The target is Regulator of G protein signaling 2, from Clupeocephala.

Target sequence: LSQKSQVKRKNWRNRIGFLLKTHTSKSLLHLKKRSYRPTADDVQQWAQSFDKLLGHEYGKRVFWAFLKTEFCEENIEFWTACEDFRNVTSSKALASKANSIYEEFISSEAPKEINLDFHTKNTIVQNLREPTVTSFLAAEKKVYSLMENDSYPRFINSKLYKEMCAAARGEG

Starting minibinder: MEGMTRRQKIKYVKGQLKITVRQLKQVEEDSPEWEALMPRRYQLLIIYSKLTGDYRVLEFMMFYIL

Structure prediction before any mutation:
């Protein structure tokens, strides 16, 4: 590290620290009422497979926080909405939920527009009038695969994950 | 961002953040290239936080990045 680089980092740390002191802010990891700490076994299992990470409530929350720092958290939010959608049993709730997912994630005006190919988006649009529990399945699988092959390896290698491993073992 | 609505500014800044983060992933941490890019990430993130009122990513960056 150059001396100029270290001065620049210190200046940014001071500026950001001042901004945070003048604003009330909740930590990305303090969004839930319960604050369970995962066991060391839980944290280690998150690295065994993406299914293990997403199947753990706190693990999913930590992964969401990681995606937020990369500005792609809409991917896990969309996946979660699609998973919940598959379990809807009411036809009325199904139609209402499908429209909500479309407006939030799929529309060109969506505030959390996800990056899906035109063909997949078009199929979703065509099925919006009479949705079924499988209407988002293809999109769900594509977003899962994207996260598993891109974001998930980076998460497991991140300072965040390594610090969670250390904390779970009592090394922090 | 002349003539943009608040929503349009947020979308633009988020897009620039996505690009900057992608570029940072392609260079070695603390390299000259990394040092040239990181100020832009900080500047954009501050703008994003002020536009959205959401300072949680800045807080995360302080704790885990800086």

All structures and all shifts in binding here are computed predictions, and none has been checked by experiment.

Round 1 makes the mutation R56F in the binder's third helix, and the result is a large predicted gain. The arginine lies against the target's Lys26 and Leu28. The phenylalanine keeps Leu28 and also reaches target Ser27, Leu31, Trp64, Ala65 and Lys68. Much of that patch is nonpolar, so it probably suits an aromatic ring better than a charged side chain. This variant becomes the running best.

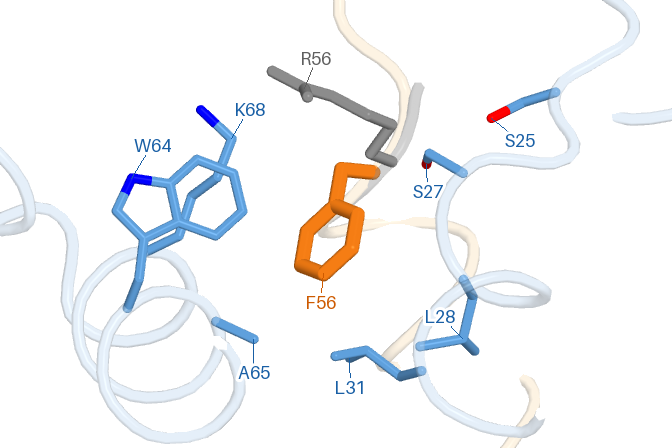
R56F among target Leu28, Leu31, Trp64, Ala65 and Lys68, with the old side chain in gray, the new one in orange and target residues in blue. The close-ups each come from a single predicted structure, whose polar contacts are dashed; the text follows the consensus of the predictions, so the two can differ.

Round 2 tries Y42V in the second helix, and predicted affinity stays about level. The tyrosine touches the target's Trp12 and Ile16, whereas valine reaches only Trp12. The binder's Trp34, Met38 and Pro39 now meet that tryptophan too, which may make up for the missing ring. We keep Tyr42.

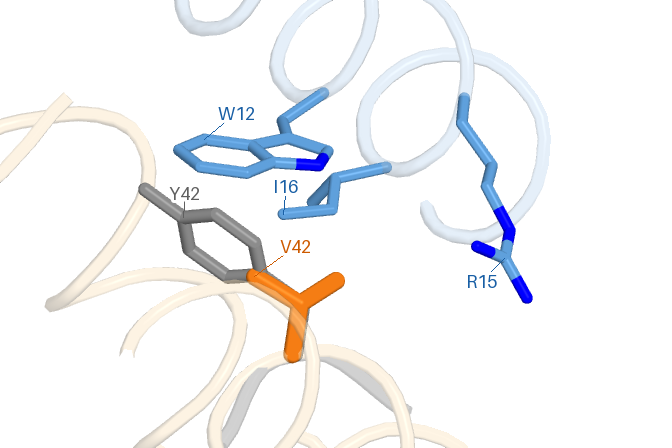
Y42V beside target Trp12, Arg15 and Ile16.

In round 3, L17W in the first helix comes out far behind in the prediction. Both side chains rest on the target's Phe71. With tryptophan, however, binder Lys14 loses its salt bridge to target Glu73, and binder Val21 comes away from target Glu70 and Phe71. The bulkier ring seems to disturb the fit of its neighbors, and the leucine stays.

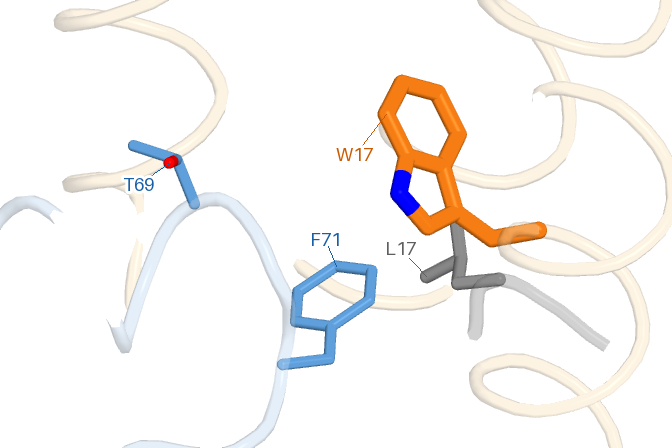
L17W with target Thr69 and Phe71.

Round 4 brings M62E to the third helix, with little change in predicted binding. Methionine spreads across the target's Arg13, Ile16 and Leu20, while glutamate touches only Arg13. Those nonpolar contacts appear dispensable here, perhaps because binder Ile46 picks up target Ile16. The running best is unchanged.

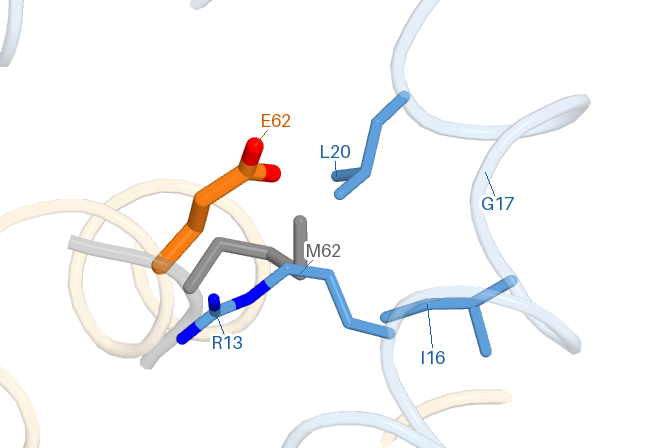
M62E near target Arg13, Ile16, Gly17 and Leu20.

Round 5 combines D30G+E35R+Y64L, and the model finds it about as likely to bind as the running best. Binder Asp30 has a salt bridge to target Arg9, and both it and binder Glu35 hydrogen-bond to target Ser5. In the third helix, Tyr64 lies against target Leu28, Leu160 and Glu163. None of the replacements holds a lasting contact, and the contacts do not explain why this costs so little. All three are set aside.

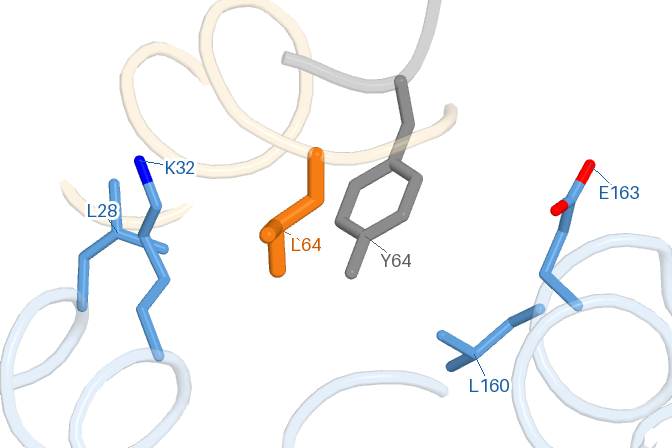
Y64L with target Leu28, Lys32, Leu160 and Glu163.

With Y48R in round 6, predicted affinity falls sharply. The tyrosine, on the second helix, sits against the target's Phe71, which arginine only grazes. The salt bridge from binder Lys14 to target Glu73 also disappears. A flexible, charged side chain is plausibly a poorer partner for that aromatic ring, at least in this version of the binder. We keep Tyr48.

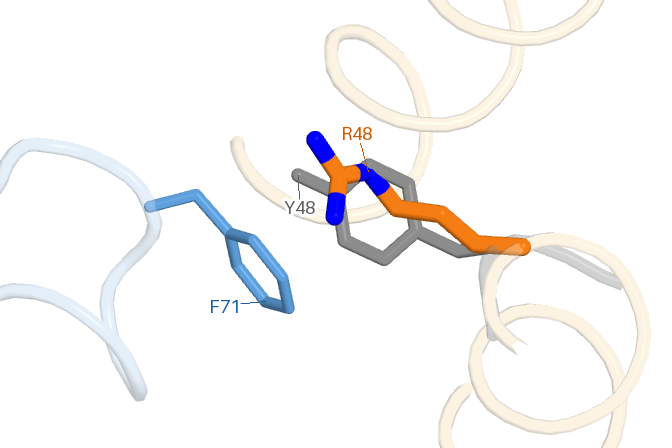
Y48R next to target Phe71.

Round 7 tests K14M in the first helix, and this is expected to be a much weaker binder. Lysine does two jobs here: its carbon chain lies along the target's Phe71, and its charged tip pairs with target Glu73 and Glu74. Methionine is similar in length but uncharged, and it settles on none of them. The positive charge probably anchors the side chain, so Lys14 is retained.

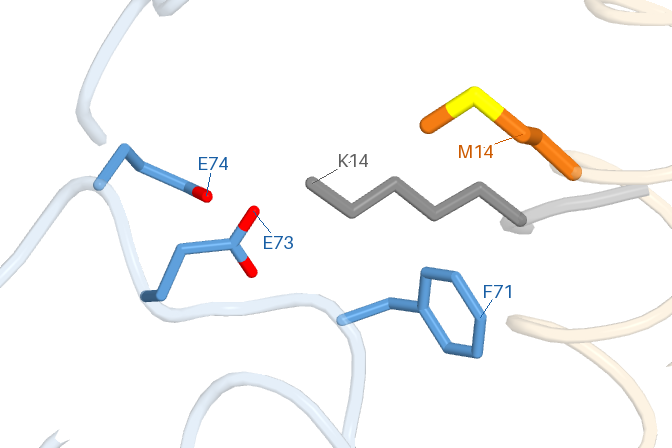
K14M with target Phe71, Glu73 and Glu74.

Round 8 puts E35P into the second helix, and the prediction hardly moves. Glutamate hydrogen-bonds to the target's Ser5, while proline has no persistent partner, and binder Asp30 also loses its salt bridge to target Arg9. As in round 5, these polar contacts seem to contribute little. The proline is not carried forward.

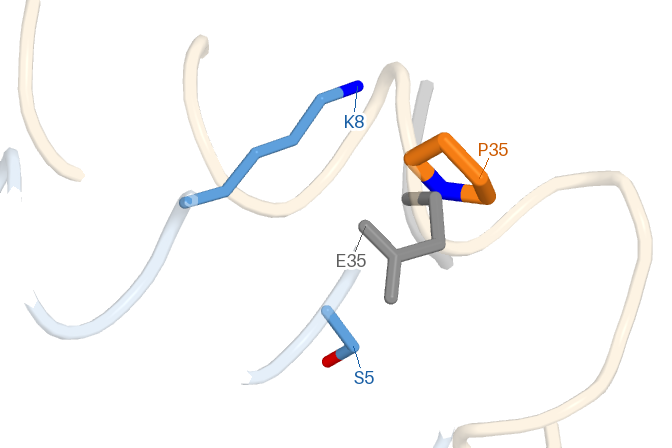
E35P near target Ser5 and Lys8.

In round 9 we have P39E, further along the same helix, and predicted affinity rises. Proline only brushes the target's Trp12, whereas glutamate forms a salt bridge with target Arg15. Elsewhere, binder Arg7 meets target Pro111, and binder Lys11 hydrogen-bonds to the backbone of target Ala110. The charge pair is a likely contributor, and removing a proline may also steady the helix. P39E joins R56F in the running best.

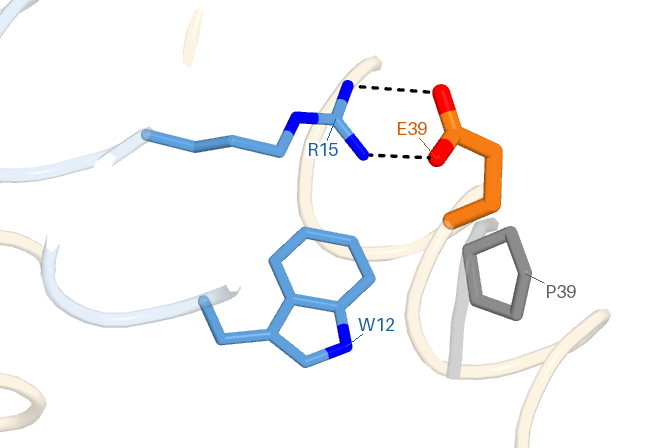
P39E beside target Trp12 and Arg15.

Round 10, E35D+Y48R+Y55Q, comes out roughly even in the prediction. Aspartate keeps the salt bridge that binder Glu35 now makes with target Lys8. Glutamine holds on to target Leu20 but gives up the tyrosine's contact with His23. This time binder Arg48 does lie against target Phe71, despite the nearby positive charge of target Lys68. That packing might be why the loss of round 6 does not recur, but both the background and the accompanying mutations differ. None of the three is kept.

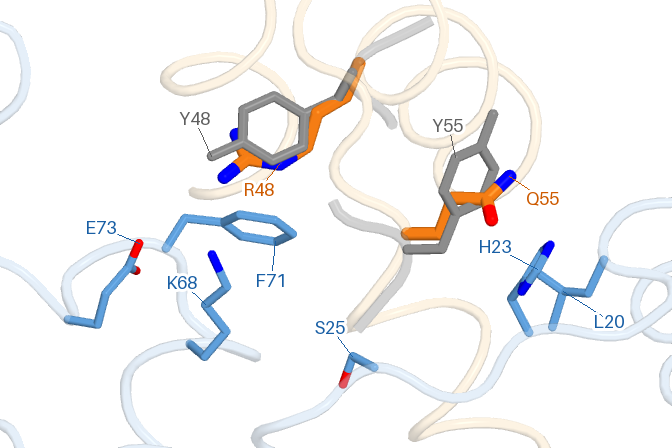
Y55Q and Y48R with target Leu20, His23, Lys68 and Phe71.

Round 11 makes E39D+V57I+M62E, for a large predicted loss. The shorter aspartate leaves the target's Arg15 and turns to its Lys8 and Trp12. Isoleucine touches target Lys68 and Phe71, just as valine does, and binder position 62 keeps target Ile16 while trading Gly17 for Leu20. M62E alone is about neutral in round 4, so the lost Arg15 pairing or extra bulk near Phe71 could be responsible, but neither is isolated. The running best stands.

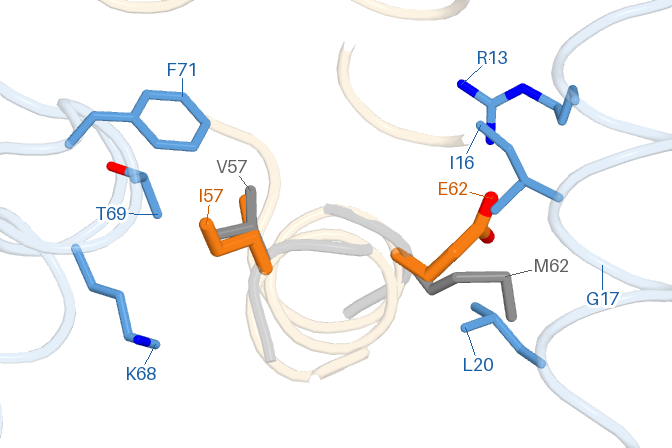
M62E and V57I with target Ile16, Gly17, Leu20, Lys68 and Phe71.

Round 12 tries F60Y in the third helix, and expected binding is much the same. Phenylalanine contacts the target's Leu28, Leu31, Thr69 and Leu160, and tyrosine keeps only Thr69 and Leu160. A new hydrogen bond from binder Tyr64 to target Glu163 may compensate, or the lost packing may simply matter little. The mutation is not adopted.

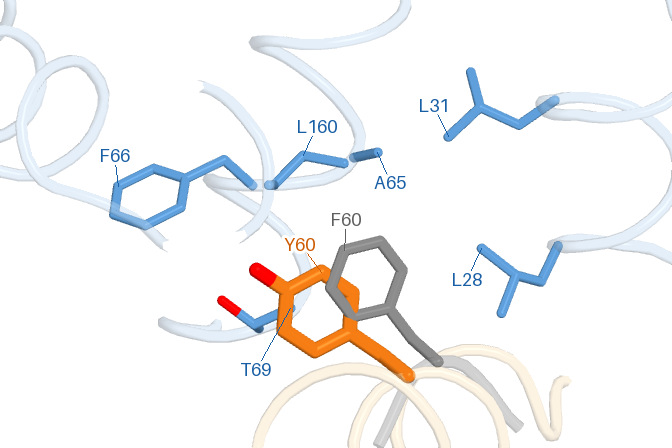
F60Y among target Leu28, Leu31, Thr69 and Leu160.

In round 13, K14R+K18Y+D54Y is far less likely to bind, by the model. In the running best, both first-helix lysines lie on the target's Phe71 and between them pair with its Glu73 and Glu74, while Asp54, in a binder loop, pairs with target Lys68. The variant cannot be placed reliably on the target, so we have no new contacts to read. Removing complementary charges is a plausible cause, though no single mutation can be blamed. We keep all three original residues.

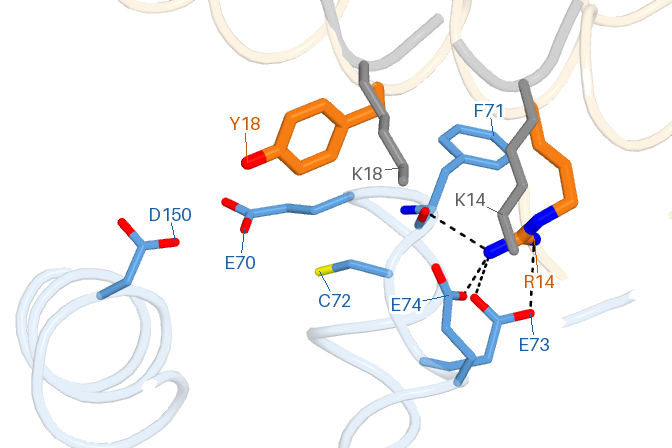
K14R and K18Y with target Glu70, Phe71, Glu73 and Glu74.

Round 14 combines E29M+E39D+F56Y, and predicted affinity falls a long way. Methionine gives up the salt bridge from the binder's loop residue Glu29 to target Arg9. Aspartate again exchanges target Arg15 for Lys8 and Trp12. Tyrosine stays in the phenylalanine's patch but loses target Leu28 and Leu31, perhaps because its hydroxyl sits poorly among nonpolar groups. E39D is shared with round 11, which makes it a suspect without settling the matter. Nothing is carried forward.

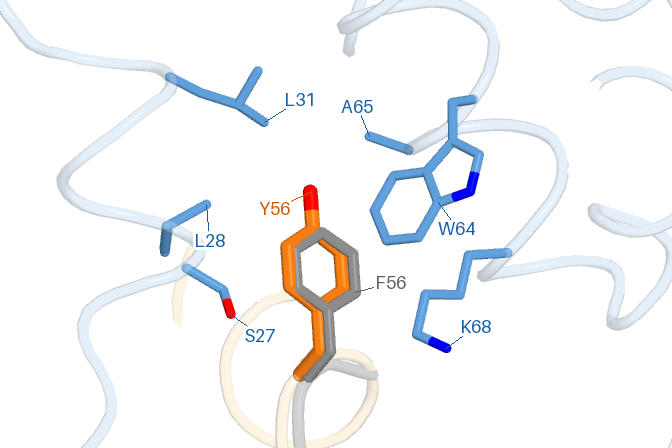
F56Y among target Ser27, Leu28, Leu31, Trp64, Ala65 and Lys68.

Round 15 introduces Y55D in the third helix, with neither a clear gain nor a clear loss predicted. Tyrosine rests on the target's Leu20 and His23. Aspartate keeps both, hydrogen-bonds to the histidine and also touches target Ser25. An aromatic ring appears unnecessary here, but with no advantage to the swap, Tyr55 stays.

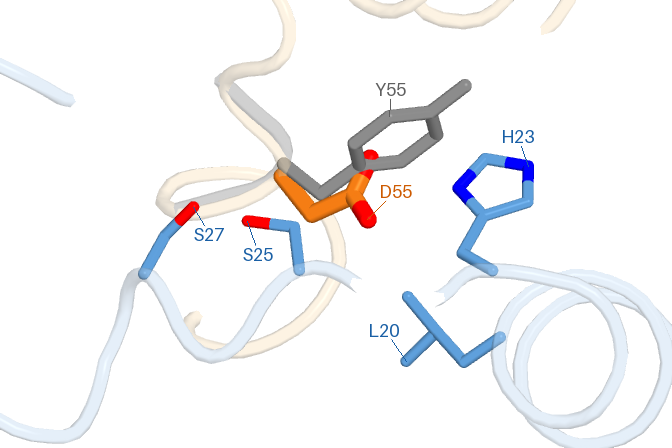
Y55D beside target Leu20, His23 and Ser25.

For round 16 the mutation is K11L in the first helix, and predicted affinity holds about steady. Lysine hydrogen-bonds to the backbone of target Ala110 and pairs with target Glu113, whereas leucine makes no stable contact. Binder Lys14 also loses its bridge to target Glu73, so that loss alone is unlikely to explain rounds 3 and 6. Salt bridges evidently do not all carry equal weight. The running best keeps Lys11.

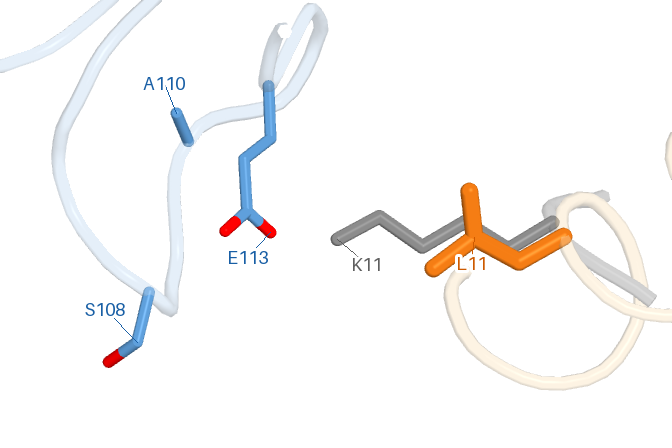
K11L near target Ser108, Ala110 and Glu113.

Round 17 changes one residue in each helix, K25R+L45T+F60L, and comes out ahead in the prediction. Arginine preserves the lysine's salt bridge to target Glu70 and now lies against target Arg154, despite their like charges. Threonine touches target Phe71, as the leucine it replaces does. Binder Leu60 keeps target Thr69 and adds Ala65, while letting go of Leu28, Leu31 and Leu160. Hydrogen bonds also appear from binder Lys18 and Arg41 to the backbone of target Phe71 and Thr69, respectively, and from binder Glu39 to target Trp12. Smaller side chains may let the helices seat more closely, but the credit belongs to the set, and all three are kept.

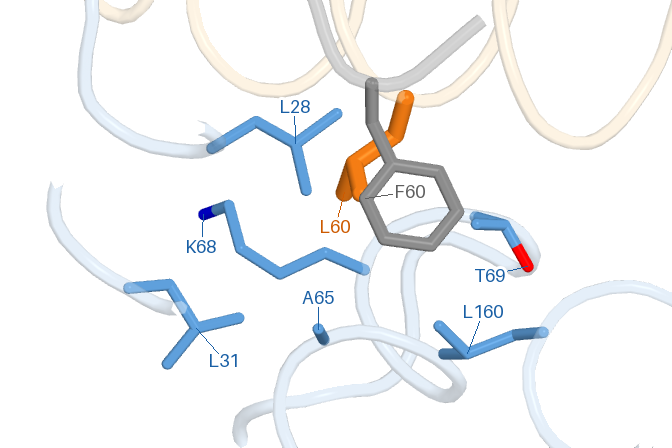
F60L among target Leu28, Leu31, Ala65, Thr69 and Leu160.

The best design overall therefore carries K25R+P39E+L45T+R56F+F60L, and it is expected to be a much stronger binder than the starting one, with a confidently modelled interface.

Its sequence: MEGMTRRQKIKYVKGQLKITVRQLRQVEEDSPEWEALMERRYQLTIIYSKLTGDYFVLELMMFYIL

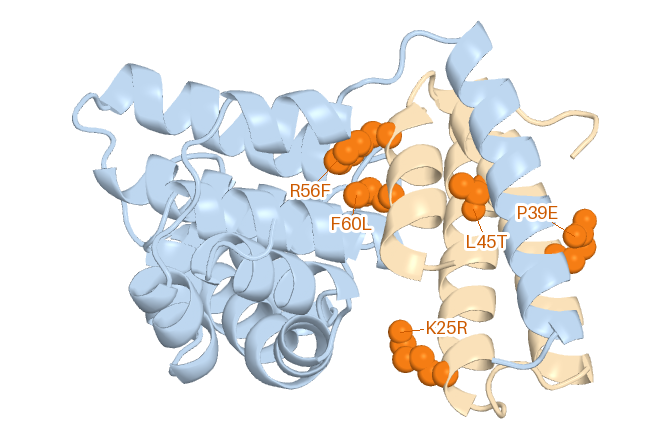
The whole final complex, with the target in pale blue, the binder in pale orange and the side chains that differ from the start as orange spheres.

So what does this target want? The predictions favor a close fit around its Phe71, supplied by binder Lys14, Leu17, Lys18, Val21, Thr45, Tyr48 and Val57. They also favor positive side chains facing target Glu70, Glu73 and Glu74, with the clearest evidence for binder Lys14. At binder position 56 they favor phenylalanine, a nonpolar ring for the patch around target Leu28, Trp64 and Ala65. At binder position 39 they favor glutamate, an acid long enough to reach target Arg15. The binder's Arg25, Thr45 and Leu60 are supported only as a group.

The things to avoid in the binder are tryptophan's bulk at position 17 and loss of the charge at position 14. Arginine at 48 is risky, although one combination tolerates it, and aspartate at 39 and tyrosine at 56 deserve caution, having appeared only in combinations with large predicted losses. Binder positions 11, 30, 35, 42, 55, 62 and 64 each accept a substitution with little predicted effect, so that is where a design seems to have the most freedom.